Designing a minibinder against a UDP-N-acetylmuramoyl-L-alanyl-D-glutamate--2,6-diaminopimelate ligase

The target, a ligase from Eubacteriales or possibly one domain of it: MELVPISKKFTILLDYAHNEVSTESLLTTLRAYKPHRLVVVFGCGGNRSKLRRYGMGEICAKMADFSILTEDNNRFEKVEDILADIRVGMNKGNPDAKFVEIPDRLDALHYAVDHAQEGDLIAVIGKGHETYRDREGVKTPFLERELLEEYAQQIGLE

The starting binder, 91 residues long: SRFLEKAERFVEMLEKMGFPPEVTLYILLLFRRIQQLKKRIKEGDANREAIERELQRAKRKLRMVLKKAKKEAGSSSTVSVDDLIRFAEDN

Here is the predicted structure of the unmutated complex.
């Protein structure tokens, strides 16, 4: 877990939580902090069990006030198919869950920052300190802390 | 859940300390780590000795962070560092 102090108005953190159990534990802890909103940015890996997708969607739908569904390591699977599976879990967990789907993870990070409200707590989960994203077996640099810091500077956040 | 109730009570104790919000959140996440490690020991995880070492390290870190934060917040606190550590260790 890592705090990314890019704003005085809201809080954003990075965590490795990437399954139902670890995500439930994290979100339970963060709800005890009583943020204005608990916002979760997450995806699931491609070419991996669909059960995780259903479980992740279900728990985030129940416990987050707003979710941003995006890619993680797609590998050889289409992100749209992964998101569709997560959506099934979202609808099962809370038919009224509020979420958006943003396939490109950089765009998802920018969206989270752009739409943050005062007192929000934004948890970006799944990658933690990973330095890559995997698309079609190709790993490219993707350091979420640096990307968030760069964006905050670009838009004059604070 | 019972963890949520425990975490909420821990947050209430922390709020009395007057820490900056980011410090409070960091301490709360250390509290979560301690609870996770305690649960693994209670459930008989095969790596008990390694988990116990991690637990002791996490407790030491919590104490160090709490002492530093209390010193920086001044003497207005009504809850002691020892009270917070005991709460995190209990159950």
């Amino acid at each position: 877990m890592e705090l990314v102090p890019i704003s005085k108005k809201f809080t954003i953190l990075l965590d490795y939580a990437h399954n139902e159990v670890s995500t439930e534990s994290l979100l339970t802890t963060l709800r005890a902090y009583k943020p204005h909103r608990l916002v979760v940015v997450f995806g699931c890996g491609g070419n991996r069990s669909k059960l995780r997708r259903y479980g992740m969607g279900e728990i985030c739908a129940k416990m987050a006030d707003f979710s941003i569904l995006t890619e993680d390591n797609n590998r050889f699977e289409k992100v749209e198919d992964i998101l569709a599976d997560i959506r099934v879990g979202m609808n099962k967990g809370n038919p009224d869950a509020k979420f958006v789907e943003i396939p490109d993870r950089l765009d998802a990070l920018h969206y989270a920052v752009d739409h943050a409200q005062e007192g929000d707590l934004i948890a970006v989960i799944g990658k933690g300190h990973e330095t890559y994203r995997d698309r079609e077996g190709v790993k490219t640099p993707f350091l979420e802390r640096e990307l968030l810091e760069e964006y905050a500077q670009q838009i004059g956040l604070e | 859940s019972r963890f949520l109730e425990k975490a909420e009570r821990f947050v209430e104790m922390l709020e009395k300390m007057g820490f900056p919000p980011e410090v409070t959140l960091y301490i709360l996440l250390l509290f979560r780590r301690i609870q996770q490690l305690k649960k693994r020991i209670k459930e008989g995880d095969a790596n008990r000795e390694a988990i116990e070492r991690e637990l002791q390290r996490a407790k030491r870190k919590l104490r160090m962070v709490l002492k530093k934060a209390k010193k920086e917040a001044g003497s207005s606190s009504t809850v002691s560092v020892d009270d917070l550590i005991r709460f995190a260790e209990d159950n």

The target site has a helical part, including Ser25, Leu26, Thr28, Thr29, Ala32 and Tyr33, next to Thr11, Leu13 and Leu121 on strands and Met1 and Leu3 on a loop. The binder meets it with two helices: the first supplies Phe3, Leu4, Glu8 and Val11, and the second runs through positions 21 to 36.

Every structure and binding outcome here is computed, not measured. All mutations are in the binder, and each mutant is built from and compared with the running best.

1. Mutating leucine 25 to glutamine and leucine 28 to histidine appears to impair predicted binding severely. In the second helix, Leu25 lies against target Leu3, Tyr33 and Leu121, and Leu28 against target Thr29 and Tyr33. The mutant has no reliable pose, probably because polar groups suit this greasy patch poorly.

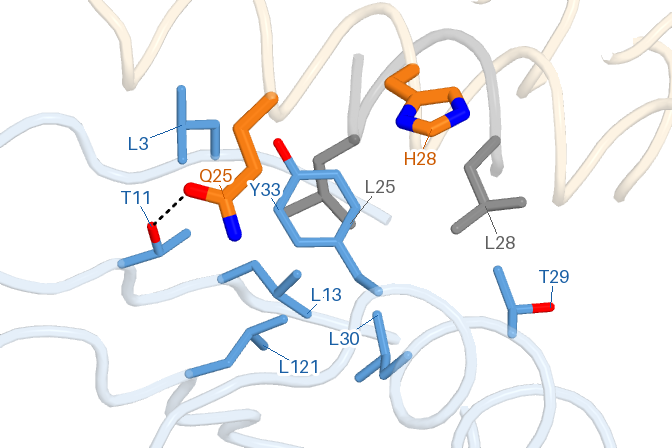
Leucine 25 to glutamine and leucine 28 to histidine near target Leu3, Tyr33 and Leu121, with old side chains gray, new ones orange and target residues blue. Here and below, any dashes link polar atoms that lie close in one sampled model; the text counts only contacts that most of the models share.

2. In a word, the prediction for arginine 32 to tryptophan with glutamine 36 to serine is worse, and by far. Both original residues hydrogen-bond to target Ser25, and Arg32 also bonds to the backbone of target Ser22. Tryptophan is rigid and bulky while serine has little reach, and either may explain why no convincing complex forms.

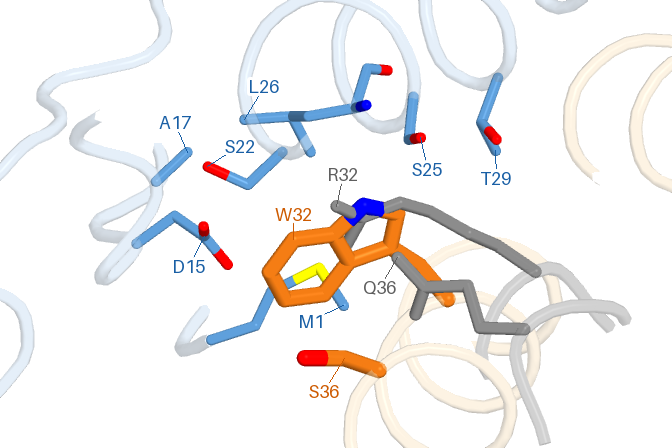
Arginine 32 to tryptophan and glutamine 36 to serine beside target Ser22, Ser25 and Thr29.

3. Predicted binding after valine 11 to phenylalanine and arginine 32 to histidine is stronger. Val11 touches only target Ala32, whereas the phenylalanine ring also reaches target Tyr33. His32 keeps arginine's packing on target Ser25, Leu26 and Thr29, but trades its hydrogen bonds for one to Thr29. Credit cannot be divided, and both mutations enter the running best.

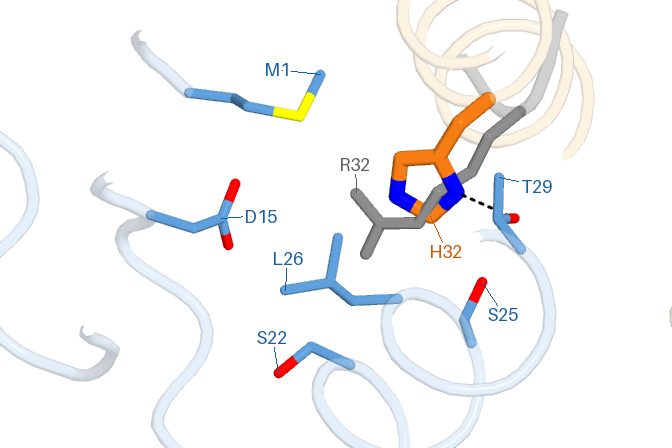
Arginine 32 to histidine among target Ser25, Leu26 and Thr29.

4. Changing phenylalanine 11 to leucine and tyrosine 26 to leucine appears to weaken modelled binding. Leu26 preserves tyrosine's contact with target Leu3, but Leu11 only grazes target Ala32 and Tyr33. The lost ring at position 11 is the likelier cause.

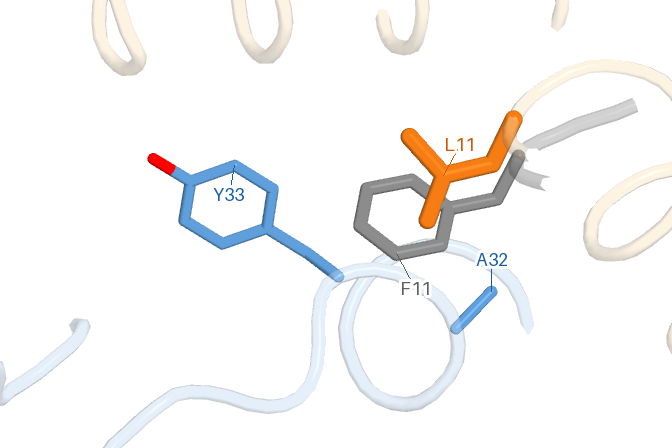
Phenylalanine 11 to leucine opposite target Ala32 and Tyr33.

5. The computed verdict on glutamate 22 to leucine is one word: better. Glu22, early in the second helix, has no lasting target contact, while leucine rests on target Thr11. Binder Glu8 also regains a contact with target Ala32. A nonpolar side chain plausibly extends the packed surface onto the strand, and Leu22 joins the running best.

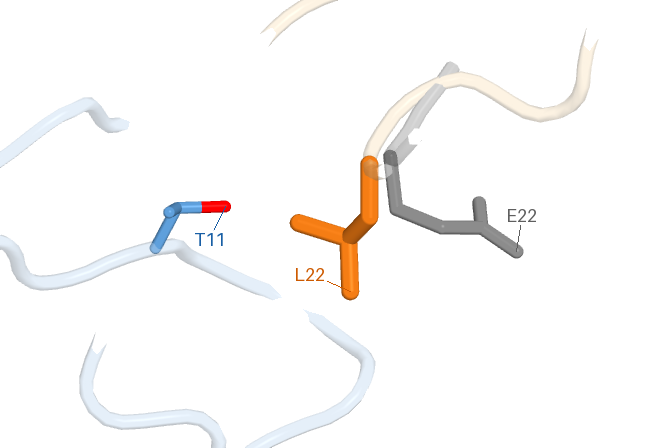
Glutamate 22 to leucine next to target Thr11.

6. Binding after phenylalanine 11 to glutamine is predicted to be weaker. Glutamine still touches target Ala32 and Tyr33, so the list of neighbours does not explain the loss. This single mutation suggests that a broad nonpolar ring covers them better than a flexible amide does.

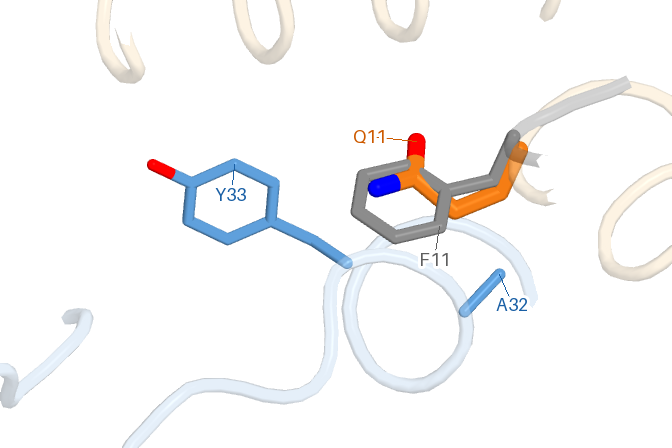
Phenylalanine 11 to glutamine beside target Ala32 and Tyr33.

7. Changing phenylalanine 3 to leucine and glutamine 36 to methionine appears to improve predicted binding. Binder Leu3 meets target Ser25 and Thr28, just as phenylalanine does. Met36 replaces a hydrogen bond to target Ser25 with packing, which may help because an exposed hydrogen bond must compete with water. Neither mutation is tested alone, and both are carried forward.

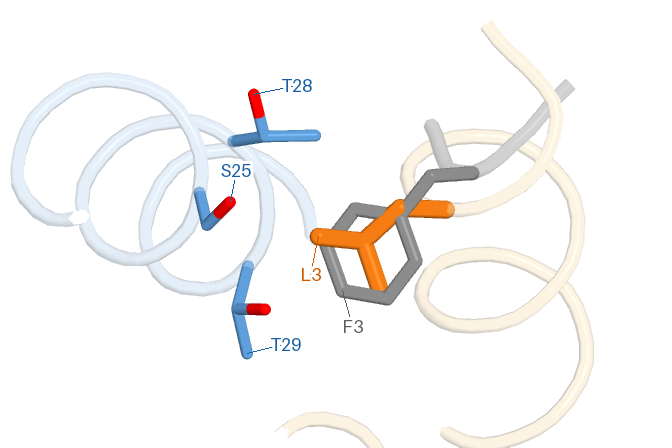
Phenylalanine 3 to leucine over target Ser25, Thr28 and Thr29.

8. Summed up briefly, glutamate 8 to phenylalanine with leucine 29 to glutamine is computed to be much worse. Glu8 touches target Ala32, while Leu29 nestles among target Met1, Leu3 and Leu13. The mutant cannot be placed with confidence. An amide in that hydrophobic cluster is a likely problem, though the new ring could contribute.

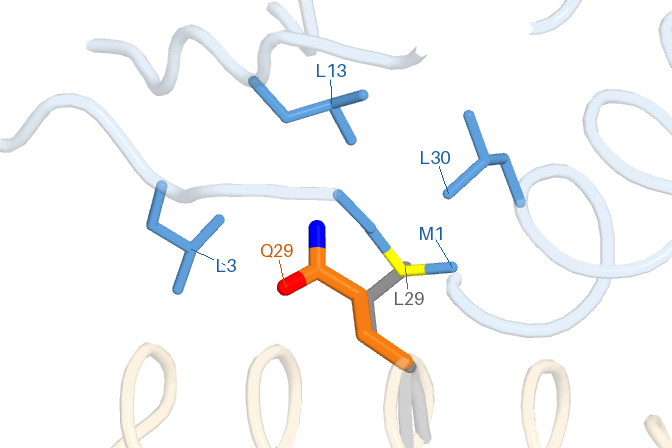
Leucine 29 to glutamine, overlaid on the earlier pose, near target Met1, Leu3 and Leu13.

9. Expected binding after tyrosine 26 to isoleucine and leucine 29 to glutamate is far weaker. Tyr26 shares target Leu3 with Leu29, so both mutations affect one patch, and no dependable pose results. Burying a charge is costly, which points again to position 29 without clearing the isoleucine.

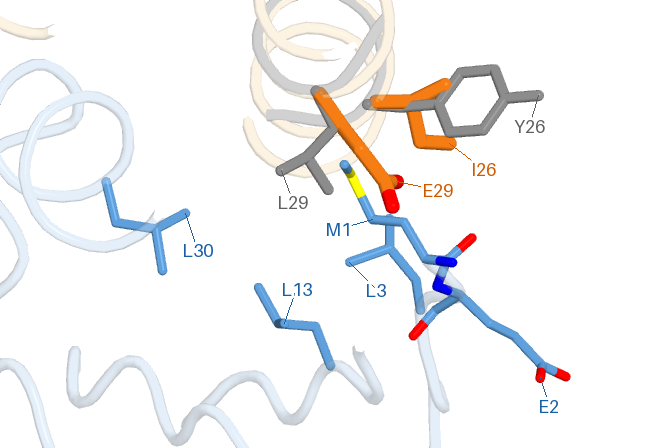
Leucine 29 to glutamate and tyrosine 26 to isoleucine, overlaid on the earlier pose, near target Met1, Leu3 and Leu13.

10. Mutating leucine 25 to threonine and leucine 28 to tyrosine appears to damage modelled binding badly, leaving the pose uncertain. Threonine is probably too short and polar to span target Leu3, Thr11, Tyr33 and Leu121 as Leu25 does. Tyrosine may also crowd the space beside target Thr29 and Tyr33.

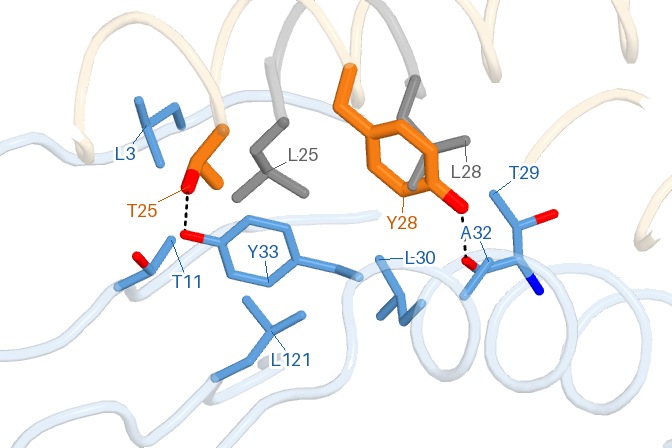
Leucine 25 to threonine and leucine 28 to tyrosine around target Leu3, Thr29, Tyr33 and Leu121.

11. The short verdict on leucine 3 to alanine with phenylalanine 11 to alanine is far worse, as predicted binding goes. Ala3 loses target Ser25 and merely brushes target Thr28, while Ala11 keeps target Ala32 but loses Tyr33. Binder Glu8, Leu22 and Leu28 each lose a contact too, suggesting that trimming the first helix loosens the whole interface.

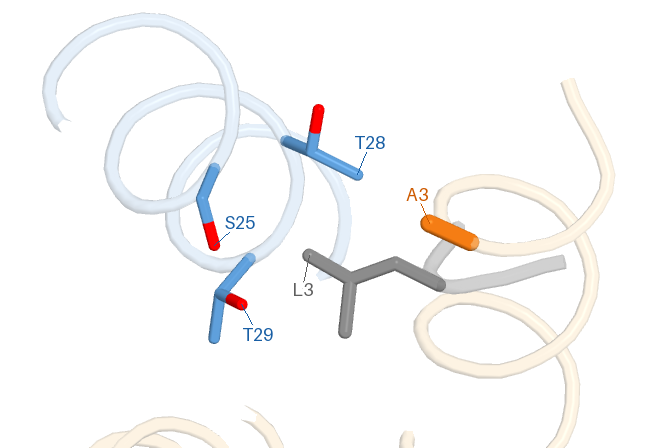
Leucine 3 to alanine facing target Ser25, Thr28 and Thr29.

12. Predicted binding after glutamate 8 to aspartate and leucine 25 to proline is much weaker, with no trustworthy pose. Aspartate shortens the side chain that touches target Ala32. Proline is the stronger suspect, since it removes leucine's reach toward target Tyr33 and Leu121 and lacks the backbone NH that a helix uses.

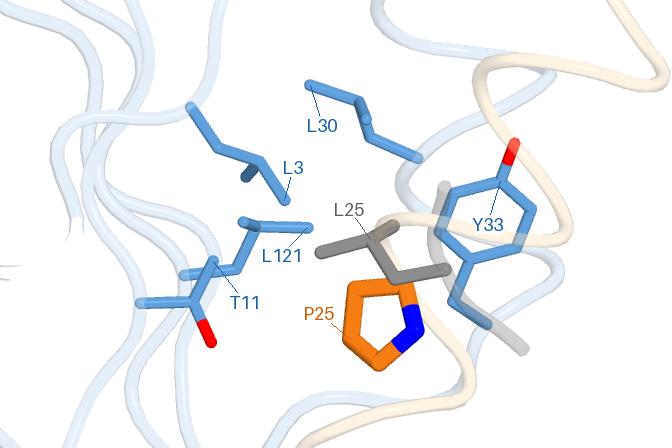
Leucine 25 to proline near target Leu3, Thr11, Tyr33 and Leu121.

13. Changing phenylalanine 11 to aspartate and methionine 36 to histidine appears to impair computed binding greatly. A small charged group replaces the ring on target Ala32 and Tyr33, and a stiffer side chain replaces methionine on target Ser25. No clear pose emerges. Earlier results at position 11 implicate aspartate, while histidine's share is unknown.

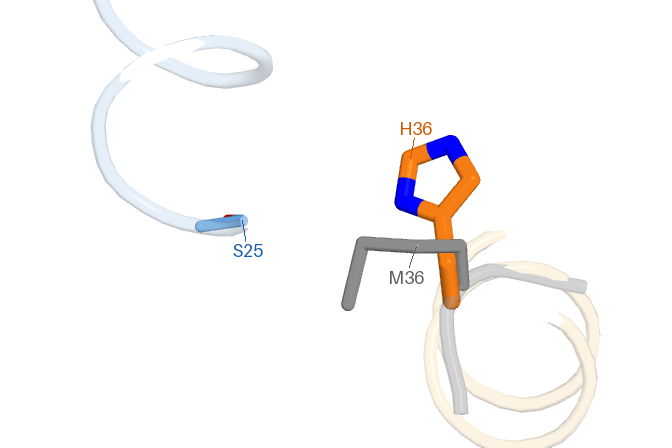
Methionine 36 to histidine, overlaid on the earlier pose, beside target Ser25.

14. Put briefly, leucine 3 to valine with leucine 28 to tyrosine is predicted to be far worse. Valine has less reach toward target Ser25 and Thr28, and it favors helices less than leucine. This is also the second mutant with Tyr28 to lack a credible pose, hinting at limited room by target Thr29 and Tyr33.

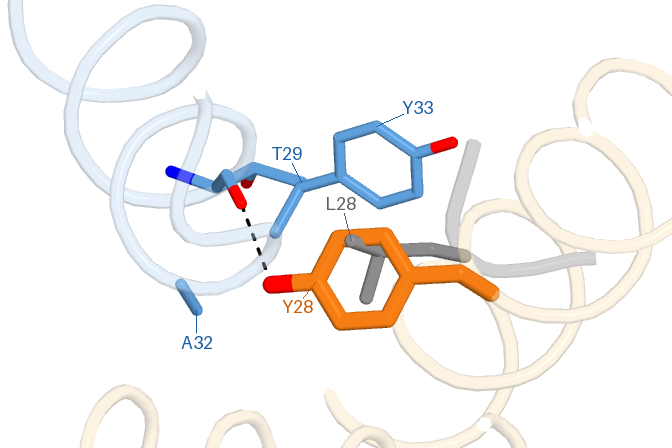
Leucine 28 to tyrosine against target Thr29, Ala32 and Tyr33.

15. Modelled binding after leucine 3 to isoleucine and histidine 32 to tryptophan is much weaker. Ile3 only skims target Ser25, Thr28 and Thr29. Trp32 gains target Asp15 and a hydrogen bond to target Ser25, but gives up target Met1 and histidine's bond to Thr29. Binder Glu8 loses its contact as well. New contacts apparently do not make up for a poorer fit.

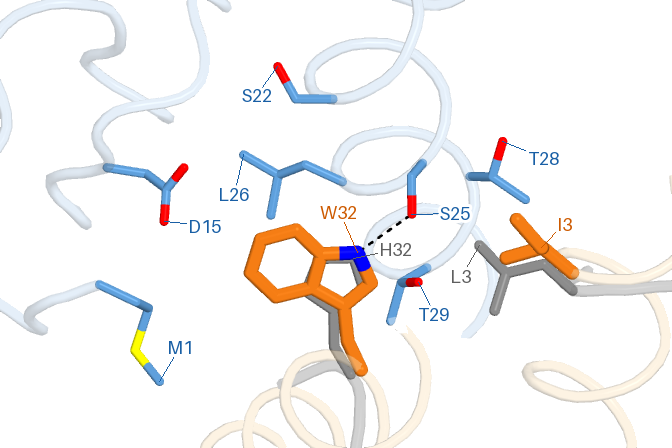
Histidine 32 to tryptophan and leucine 3 to isoleucine near target Asp15, Ser25, Thr28 and Thr29.

16. Mutating phenylalanine 11 to tyrosine and leucine 25 to lysine appears to reduce predicted binding sharply, and the pose becomes unreliable. Tyrosine keeps the ring that faces target Ala32 and Tyr33, adding only a hydroxyl. Lysine brings a charge toward target Leu3 and Leu121, making it the more probable cause.

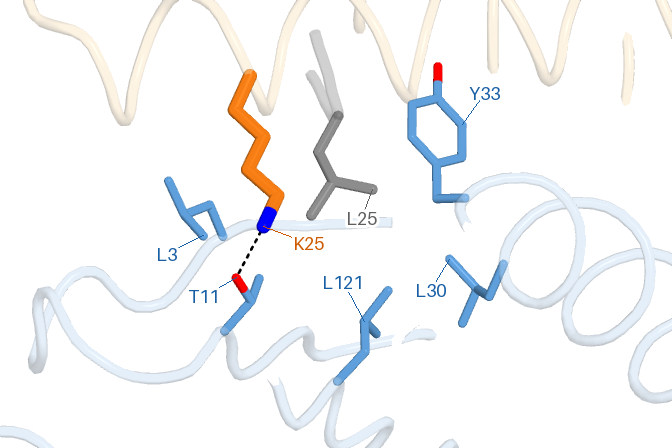
Leucine 25 to lysine among target Leu3, Tyr33 and Leu121.

17. In one word, the prediction for threonine 24 to alanine with arginine 33 to lysine is better. Neither original residue contacts the target consistently. Ala24 does not either, but Lys33 packs against target Met1, while binder Pro21 loses its backbone hydrogen bond to target Tyr33. The new contact or alanine's preference for helices could explain the gain, and both mutations are kept.

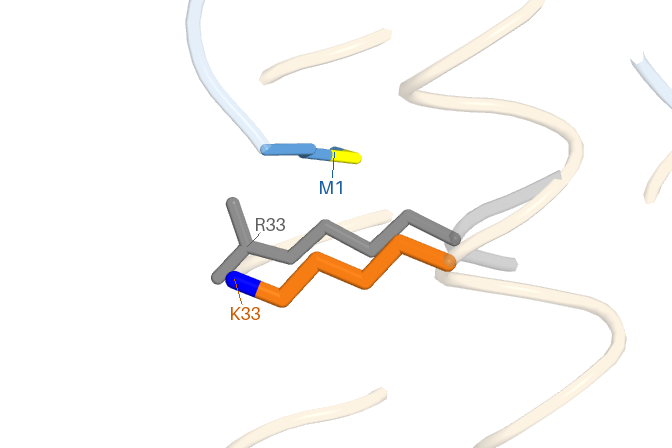
Arginine 33 to lysine beside target Met1.

This last mutant is the overall best, with a confidently modelled interface and predicted binding far better than at the start. It carries Leu3, Phe11, Leu22, Ala24, His32, Lys33 and Met36.

Its sequence: SRLLEKAERFFEMLEKMGFPPLVALYILLLFHKIQMLKKRIKEGDANREAIERELQRAKRKLRMVLKKAKKEAGSSSTVSVDDLIRFAEDN

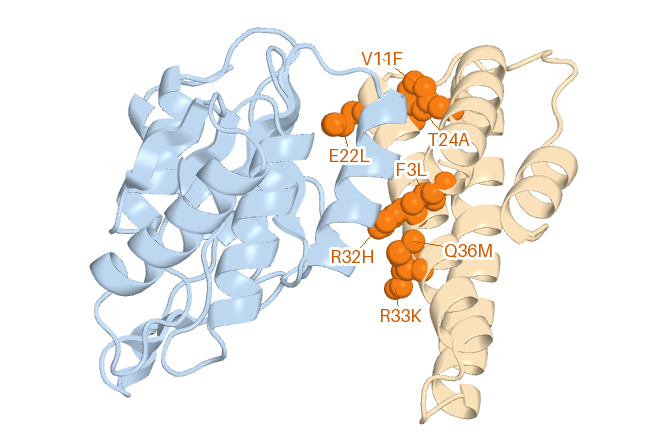
The final complex, with the target pale blue, the binder pale orange and side chains that differ from the start as orange spheres.

For this target, the predictions favor a nonpolar core on the binder's second helix. Leu25 covers target Leu3, Thr11, Tyr33 and Leu121, Leu28 meets target Thr29 and Tyr33, and Leu29 fills the patch of target Met1, Leu3 and Leu13. Every mutant that replaces one of these leucines loses a reliable pose, although each carries two mutations.

Around that core, the predictions favor phenylalanine at 11 over target Ala32 and Tyr33, and leucine at 22, which touches target Leu3 in the final model. With support only from paired mutations, they also favor leucine at 3, methionine at 36, alanine at 24, lysine at 33, and histidine at 32 hydrogen-bonded to target Thr29. They argue against polar or charged residues in the core, proline at 25, tyrosine at 28, tryptophan at 32, small or beta-branched residues at 3, and giving up the ring at 11.